The starting design is a helical minibinder of 77 residues that lays its first and third helices against CheW, a bacterial chemotaxis protein.

Binder sequence: QRERSREMIRRAFRRFLRKNDGELPPEFREVLERILKRADEDGHSREGFRRFRKIMKDFLDKESDRLLRFIREAREQ

Target sequence: MSTMTETEETSTVVRAQLIPLTDMNLLLPNTCIAEVIGVAEMNPVKSTPEWFLGMMDWRGVRIPVISFETMNGLPAASPTRNSRVAVLNGIRGDEKLPFYGVLAQGIPRLLALDRSAMSSLKKPAHKLTLASDQVQLGEETAVIPDQKQLETLLVKEVSKIK

Structure prediction before any mutation:
């Protein structure tokens, strides 16, 4: 019975953040979120898609901020006093997009997911162009975004700015 | 201009290391800290910074894959 070290090397818990959007949530690994901040002044950029909300200053770095809902063809939600920007680490390794923001409708929640928490997925909510998967977490649903495709679209827009 | 942006981005990555203390594999943290230290000392900063972004990309890809795999396994019970 000395093999417990082998099983303990594999984490049985996944730390993830649940980011509230309009009528859905995003679910991302905790390490993908750099910071959650209040909505600050966003500078619109001409000739960008509706989902490109503008450029925001974050700790001396200018970052683009997007609407995930609008990127998927859903209606844009207006920011409220409860709105936040979830600043994400770029995952494509592109030097033009080290970070970007996602407009959220509230404060993300940190979840510790284990196997028991993941037993409740029932059905896909909707077809979303930029989703890798969709899950049921208790009474809430969450979307795991296709971050690579999302960032491909975003890098195209950022590359045109100067 | 370019130097200012790299400095601000370096500061953001140091914040990432502090925020995720205990969640990062120790050897991965050590590599990241070494690369950031070299980027601060000049000389190798541009190449070291590029290497840092690649390592971060690979790490974040694995984190996303781990989440997707975890969900898939739970669904297949």
């Amino acid at each position: 019975m000395s093999t417990m070290t082998e099983t303990e090397e594999t984490s049985t818990v996944v730390r993830a953040q649940l980011i509230p959007l309009t009528d859905m949530n995003l679910l991302l690994p905790n390490t993908c979120i750099a910071e959650v901040i209040g909505v600050a002044e966003m500078n619109p950029v001409k000739s960008t898609p509706e989902w490109f909300l503008g450029m925001m200053d974050w700790r001396g770095v200018r970052i683009p901020v997007i609407s995930f809902e609008t990127m998927n063809g859903l209606p844009a939600a207006s920011p409220t006093r409860n709105s936040r920007v979830a600043v994400l680490n770029g995952i494509r390794g592109d030097e033009k997009l080290p970070f970007y923001g996602v407009l959220a409708q509230g404060i993300p929640r940190l979840l510790a997911l284990d196997r028991s928490a993941m037993s409740s997925l029932k059905k896909p909510a909707h077809k979303l162009t930029l989703a890798s998967d969709q899950v049921q977490l208790g009474e809430e649903t969450a979307v795991i975004p296709d971050q690579k495709q999302l960032e491909t679209l975003l890098v195209k827009e950022v590359s045109k700015i100067k | 201009q370019r130097e200012r942006s790299r400095e601000m981005i370096r500061r953001a990555f140091r914040r990432f290391l502090r925020k995720n203390d205990g969640e990062l594999p120790p050897e991965f943290r050590e590599v990241l800290e070494r690369i950031l230290k070299r980027a601060d000392e000049d000389g190798h900063s541009r190449e070291g910074f590029r290497r840092f972004r690649k390592i971060m990309k690979d790490f974040l890809d694995k984190e996303s894959d781990r989440l997707l795999r975890f969900i898939r396994e739970a669904r297949e019970q």

Every structure and outcome here comes from computer prediction rather than from an assay.

The binder's first helix rests on the target's W58, V61 and F99 and reaches toward its T31. The third helix runs from the target loop spanning I91 to E95, past T31 and P29, to a nonpolar patch around M118 and V135. Each round makes substitutions in the reference, the best design so far.

Round 1 combines F16H and N20D. The binder's F16 rests on the target's T31, while its N20 only grazes N30 and T31. The pair is predicted to bind more weakly. H16 touches the target's N30 and T31 and hydrogen-bonds to its I33 backbone, but D20 finds no steady partner. The new bond may not repay the loss of a nonpolar ring, although either substitution could be responsible.

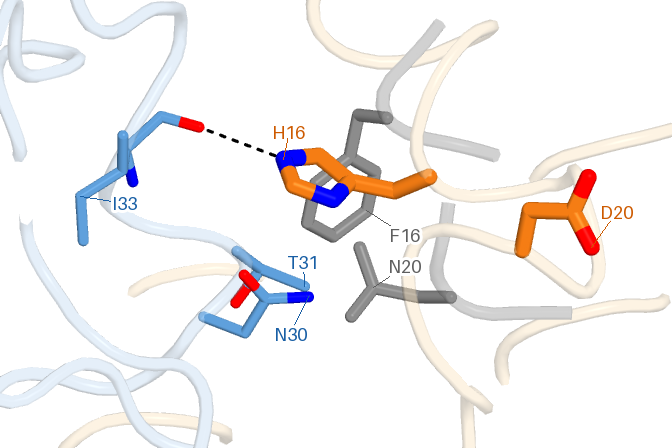
F16H and N20D near the target's N30, T31 and I33, with the old binder laid onto the new pose: old side chains gray, new ones orange, target residues blue. Here and below, any dashes link polar atoms that lie close in one sampled model; the discussion ignores those that don't recur across predictions.

Round 2 tries E63L, replacing a glutamate that lies against the target's P29 and hydrogen-bonds to its T31. The result is a large predicted loss. The complex cannot be placed confidently, so there are no new contacts to interpret. Leucine's side chain cannot hydrogen-bond, which suggests that the link to T31 matters.

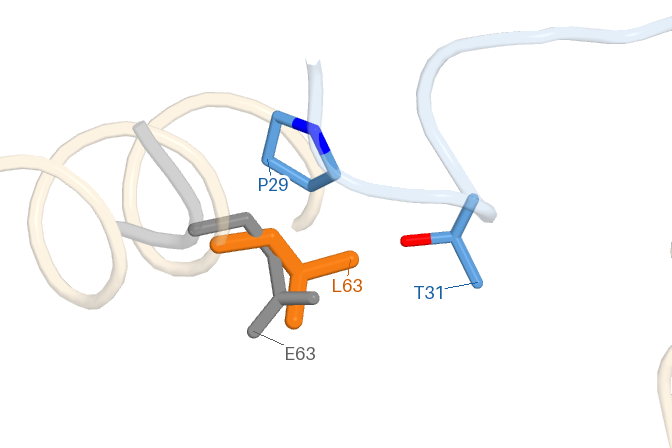
E63L beside the target's P29 and T31.

In round 3, E23R replaces a glutamate that forms a salt bridge with the target's R15, hydrogen-bonds to its N30 and touches its T31. This design comes out behind in the prediction. R23 merely brushes the target's R15, probably because an attracting pair has become two positive charges.

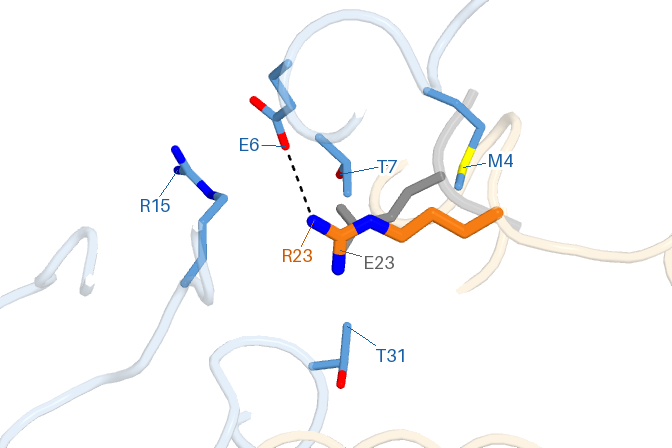
E23R near the target's R15 and T31, with the old binder laid onto the new pose.

Round 4 pairs S64I with F70H. The binder's S64 hydrogen-bonds to the target's Q147, and its F70 sits among V14, L113, D114, R115 and M118. The design is predicted to bind more tightly and becomes the reference, carrying both substitutions forward. I64 now nestles against the target's P29, C32 and I91, while H70 keeps much of the old packing and hydrogen-bonds to the target's L113 backbone. Covering nonpolar surface with isoleucine is a plausible benefit, but this round cannot divide the credit.

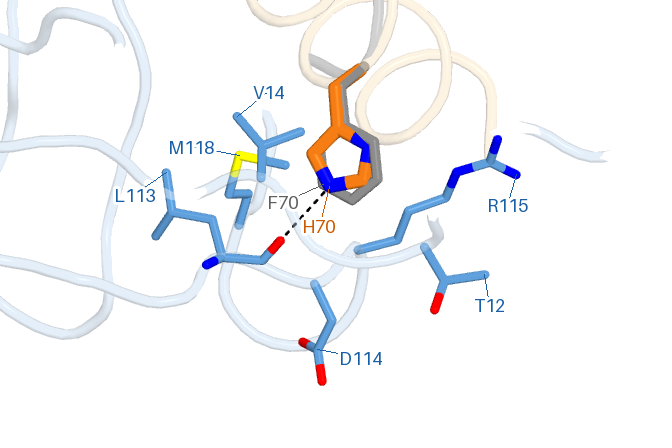
F70H among the target's T12, V14, L113, D114, R115 and M118.

Round 5 makes I71Y, where isoleucine contacts the target's M118, V135 and I144. Predicted binding is much weaker. Tyrosine hydrogen-bonds to the target's D133 but leaves I144, and the binder's R75 loses its bonds to D133 and the Q134 backbone. The ring may be too bulky here, disturbing a neighbour's interactions to make its own.

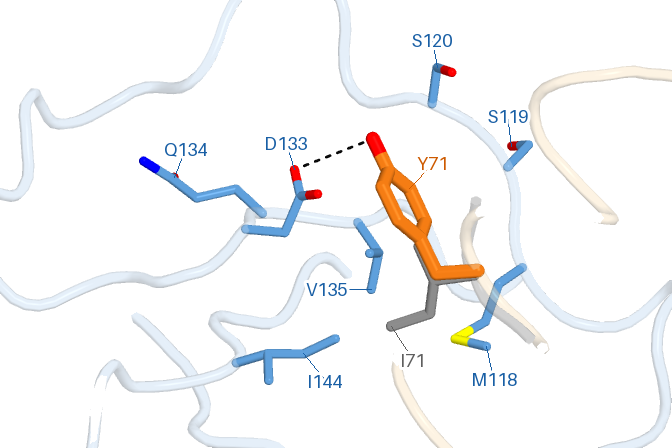
I71Y with the target's M118, D133, Q134, V135 and I144.

Round 6 combines E23L and E73W, replacing glutamates that pair with the target's R15 and R115, respectively. The design falls far behind in the prediction. Both new side chains still touch those arginines, but neither can form a salt bridge. Packing seems a poor replacement for charge pairing, though the share of each site is unknown.

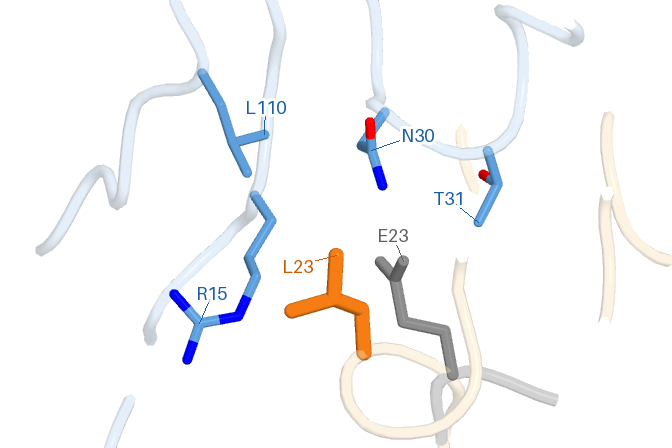
E23L near the target's R15, N30 and T31.

Round 7 tests E23Q with E63M, at the glutamates that hydrogen-bond to the target's N30 and T31, the first also pairing with its R15. There is a predicted loss. Q23 keeps only the target's T31, and M63 only its P29. The missing polar bonds are the likely cost, consistent with the earlier single substitutions at both positions.

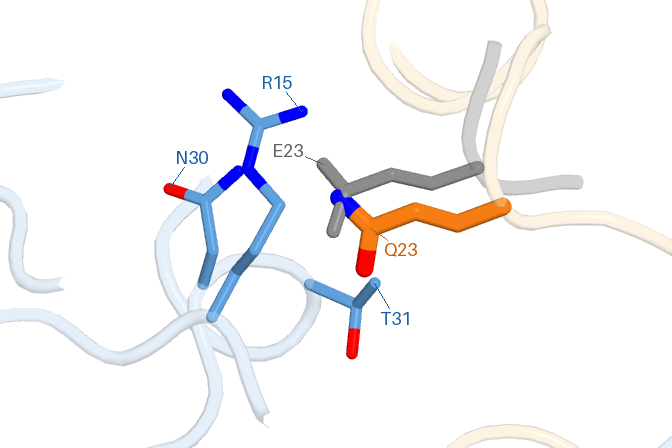
E23Q near the target's R15, N30 and T31.

Round 8 makes R15K in the binder, whose arginine lies against the target's R59 despite their like charges. The lysine version is predicted to bind more weakly. K15 has the same contact and the same charge, so the local interactions do not explain the difference.

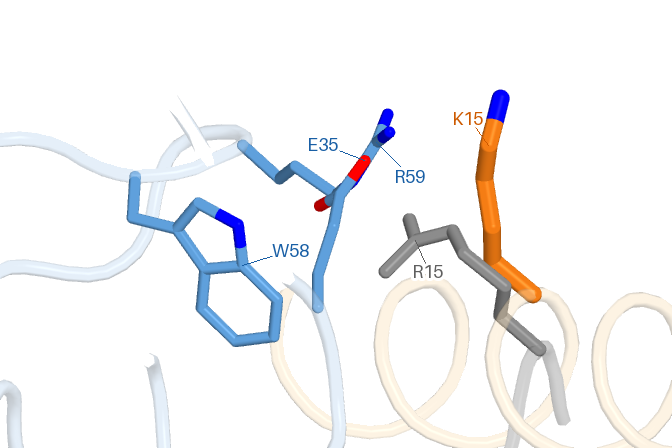
The binder's R15K beside the target's E35, W58 and R59.

In round 9, L60V shortens a leucine set against the target's T31, C32 and I91. The prediction puts it behind the reference. Valine reaches the same residues but, with one carbon fewer, may fill the space less well. Nearby, the binder's D61 loses its salt bridge to the target's K148.

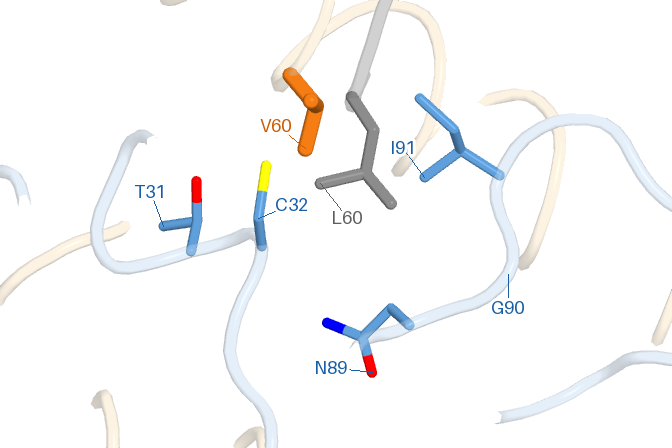
L60V against the target's T31, C32 and I91.

Round 10 joins E23K to L60M, altering both the partner of the target's R15 and the leucine on its T31, C32 and I91. A large predicted loss follows. K23 has no lasting contact, whereas M60 keeps the leucine's partners and adds the target's N89. Charge reversal is a reasonable suspect after round 3, but methionine's effect is not isolated.

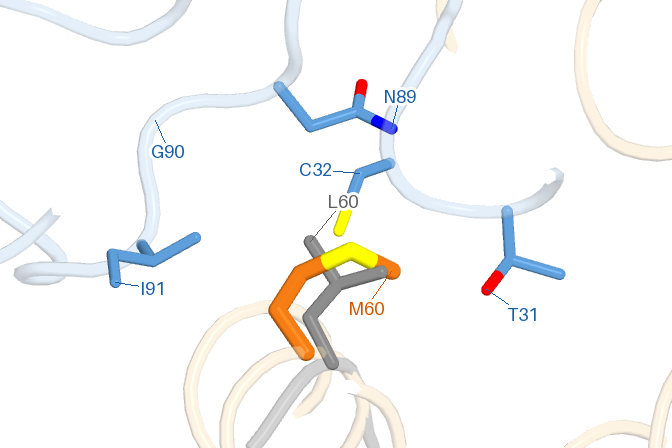
L60M with the target's T31, C32, N89 and I91.

Round 11 introduces R53E and F59D. The binder's R53 pairs with the target's E95 and hydrogen-bonds to its G93 backbone, while F59 leans on its T31. The design is predicted to bind far more weakly, and its position on the target is too uncertain to read. Facing the target's D94 and E95 with another acid could be costly, as could replacing an aromatic ring with a charge.

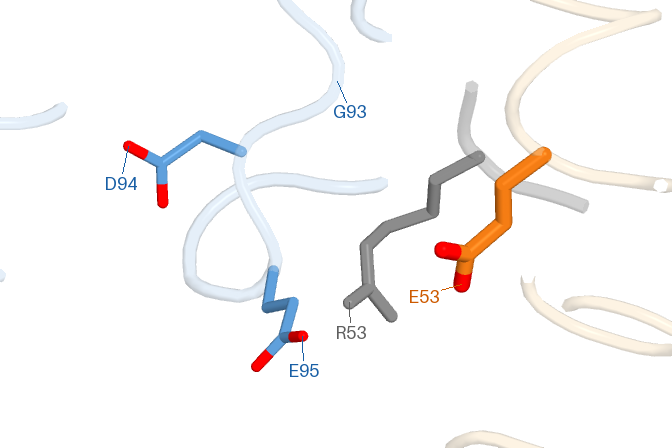
R53E by the target's G93, D94 and E95.

Round 12 tries L60I, again at the site formed by the target's T31, C32 and I91. Predicted binding is about the same, and the reference keeps leucine. Isoleucine preserves those contacts. It branches like valine but matches leucine in size, so nonpolar volume seems more important here than branching.

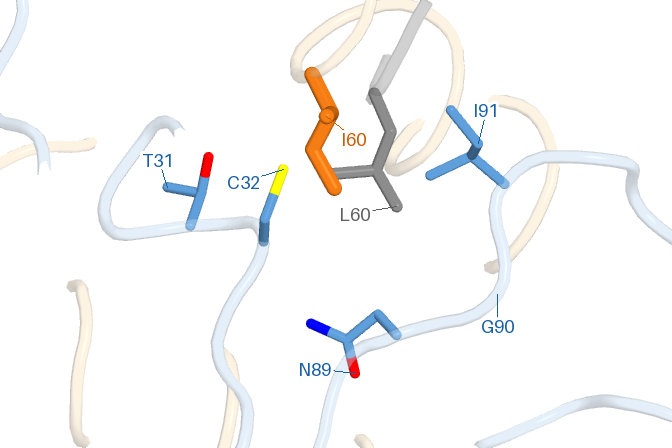
L60I against the target's T31, C32 and I91.

Round 13 combines K57N and F59E. The lysine runs along the target's R92 and G93, and the phenylalanine touches its T31. This pair comes out behind in the prediction. N57 contacts the target's I91 instead, and E59 holds no steady contact. The binder's R53 also loses its bond to the target's G93, so weaker packing at either site or a looser hold on the loop could contribute.

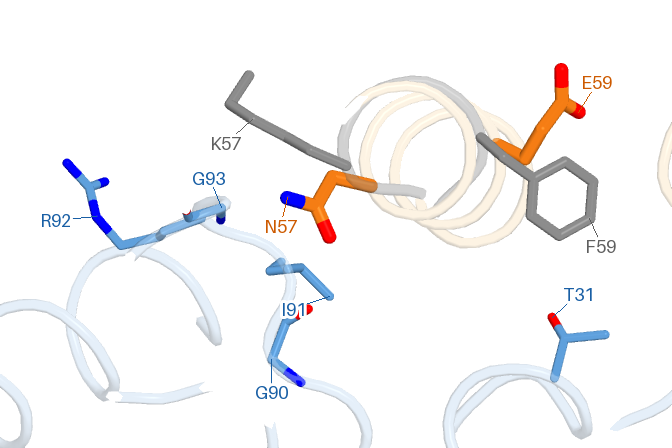
K57N and F59E with the target's T31, I91, R92 and G93.

Round 14 makes F16M and L60N. In the reference, F16 touches the target's T31 and N89, and L60 covers its T31, C32 and I91. The predicted loss is large. M16 hardly reaches its partners, while N60 hydrogen-bonds to the target's T31 but gives up I91. A small polar residue probably suits this site poorly, though the lost ring at position 16 may also count.

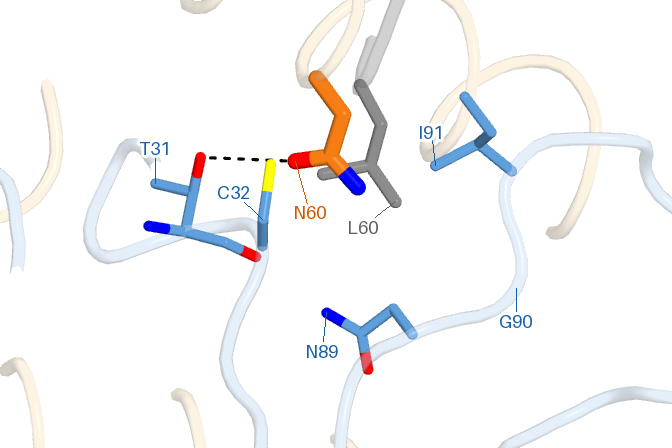
L60N with the target's T31, C32, N89 and I91.

Round 15 tests M56R, at a methionine that only skims the target's N89. The design is predicted to bind much more tightly, and R56 is carried forward in the new reference. Arginine packs against the target's N89 and hydrogen-bonds to it and to the backbones of G90 and P98. Its long reach and multiple hydrogen-bond donors appear to suit this cluster of acceptors, and little existing contact has to be sacrificed.

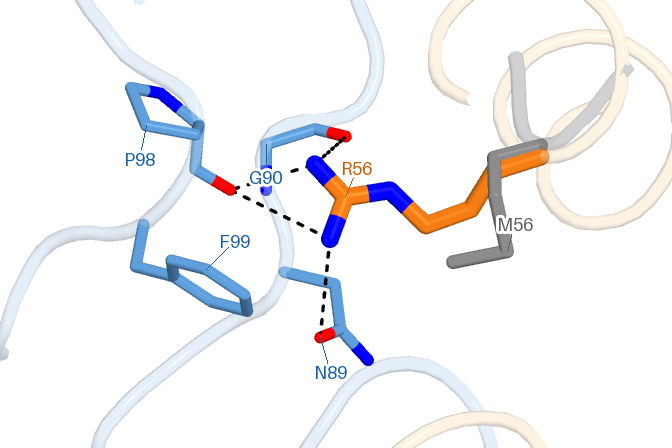
M56R with the target's N89, G90, P98 and F99.

Round 16 pairs H70V with I71L. H70 now hydrogen-bonds to the target's T12 backbone and touches its T12, V14 and M118, while I71 meets its M118, V135 and I144. The prediction is essentially unchanged, and neither substitution is kept. V70 contacts the target's T12, D114 and M118, and L71 its M118, D133 and V135. Both sites seem to accept compact nonpolar residues, unless opposing effects cancel.

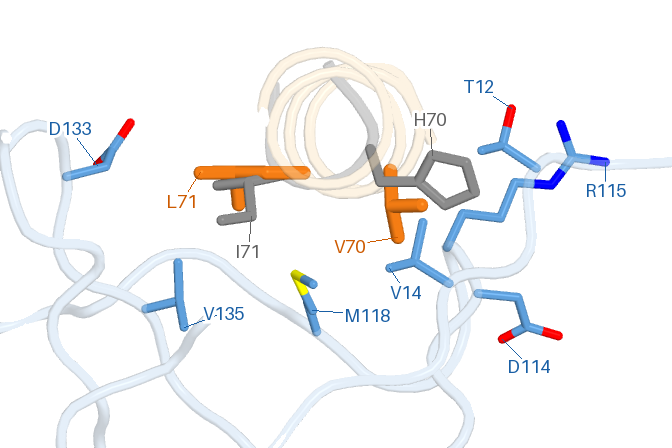
H70V and I71L near the target's T12, V14, D114, M118, D133 and V135.

Round 17 makes F13M and F59A. The binder's F13 rests on the target's P98 and F99, and its F59 on T31. Together they give a predicted loss. Neither replacement keeps a steady contact, and the binder's R56 loses its bond to the target's G90. The rings probably supply useful packing, though their contributions cannot be separated.

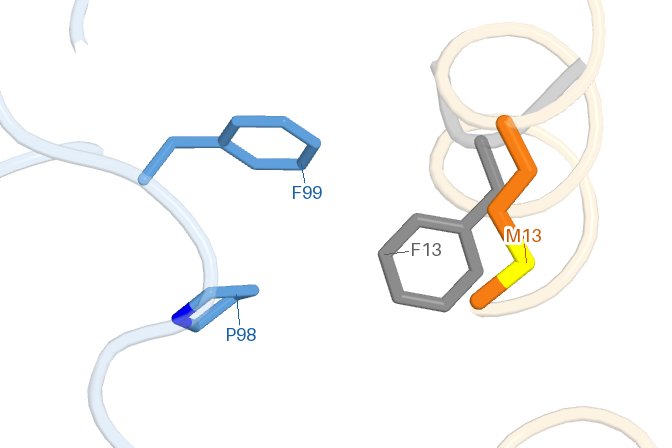
F13M beside the target's P98 and F99.

In round 18, L68R replaces a leucine touching the target's S132 and I144. It comes out level in the prediction, so the reference stands. Arginine only grazes the target's S132, suggesting that the leucine's contacts add little.

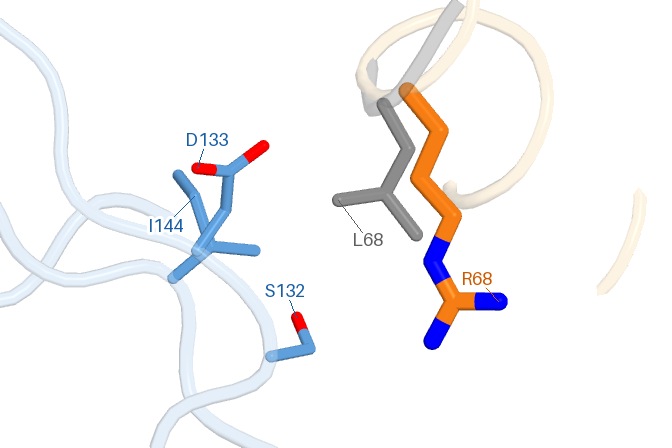
L68R near the target's S132, D133 and I144.

Round 19 tests H70V alone, replacing the histidine bonded to the target's T12 backbone. Predicted binding scarcely moves, and histidine stays. Valine again packs against the target's T12, D114 and M118, so the hydrogen bond appears dispensable. Taken with round 16, this implies that I71L is also roughly neutral.

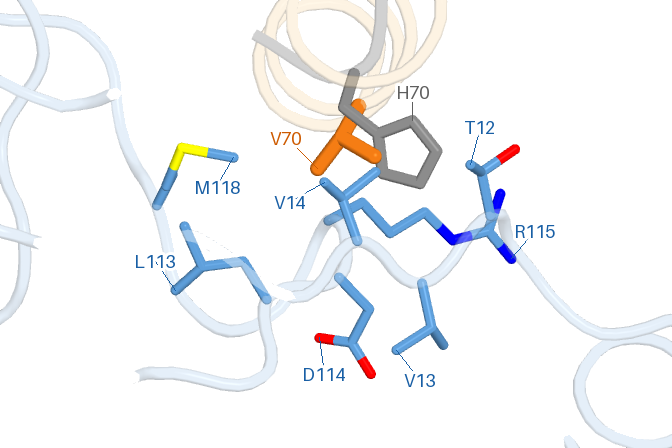
H70V among the target's T12, V14, D114 and M118.

The best design overall is the one from round 15. It carries M56R, S64I and F70H, has a confidently modelled interface, and is predicted to bind much more tightly than the start.

Final binder sequence: QRERSREMIRRAFRRFLRKNDGELPPEFREVLERILKRADEDGHSREGFRRFRKIRKDFLDKEIDRLLRHIREAREQ

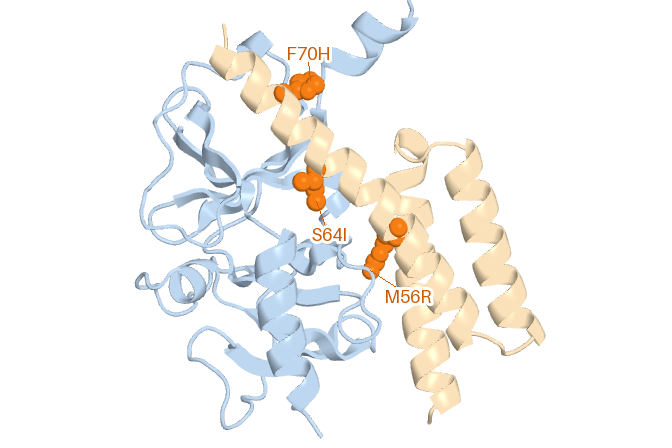
The whole final complex, with the target pale blue, the binder pale orange and the side chains that differ from the start as orange spheres.

Against CheW, the predictions favor a nonpolar centre supported by well-placed polar bonds. Binder position 60 suits leucine or isoleucine, with isoleucine at 64 alongside it, covering the target's P29, C32 and I91. Position 71 suits isoleucine or leucine against the target's M118 and V135. The clearest single predicted gain is arginine at 56, bonding to the target's N89 and nearby backbone.

The predictions also favor glutamate at 63 for the target's T31, arginine over lysine at 15, and glutamate at 23, although its salt bridge is absent from the final model. Paired substitutions give more tentative support for keeping the binder's F13, F16, F59, R53, K57 and E73. Positions 68 and 70 tolerate the alternatives tested on their own. The changes to avoid, by these predictions, are a positive charge at 23, a smaller residue at 60, a side chain unable to hydrogen-bond at 63 and a bulky ring at 71.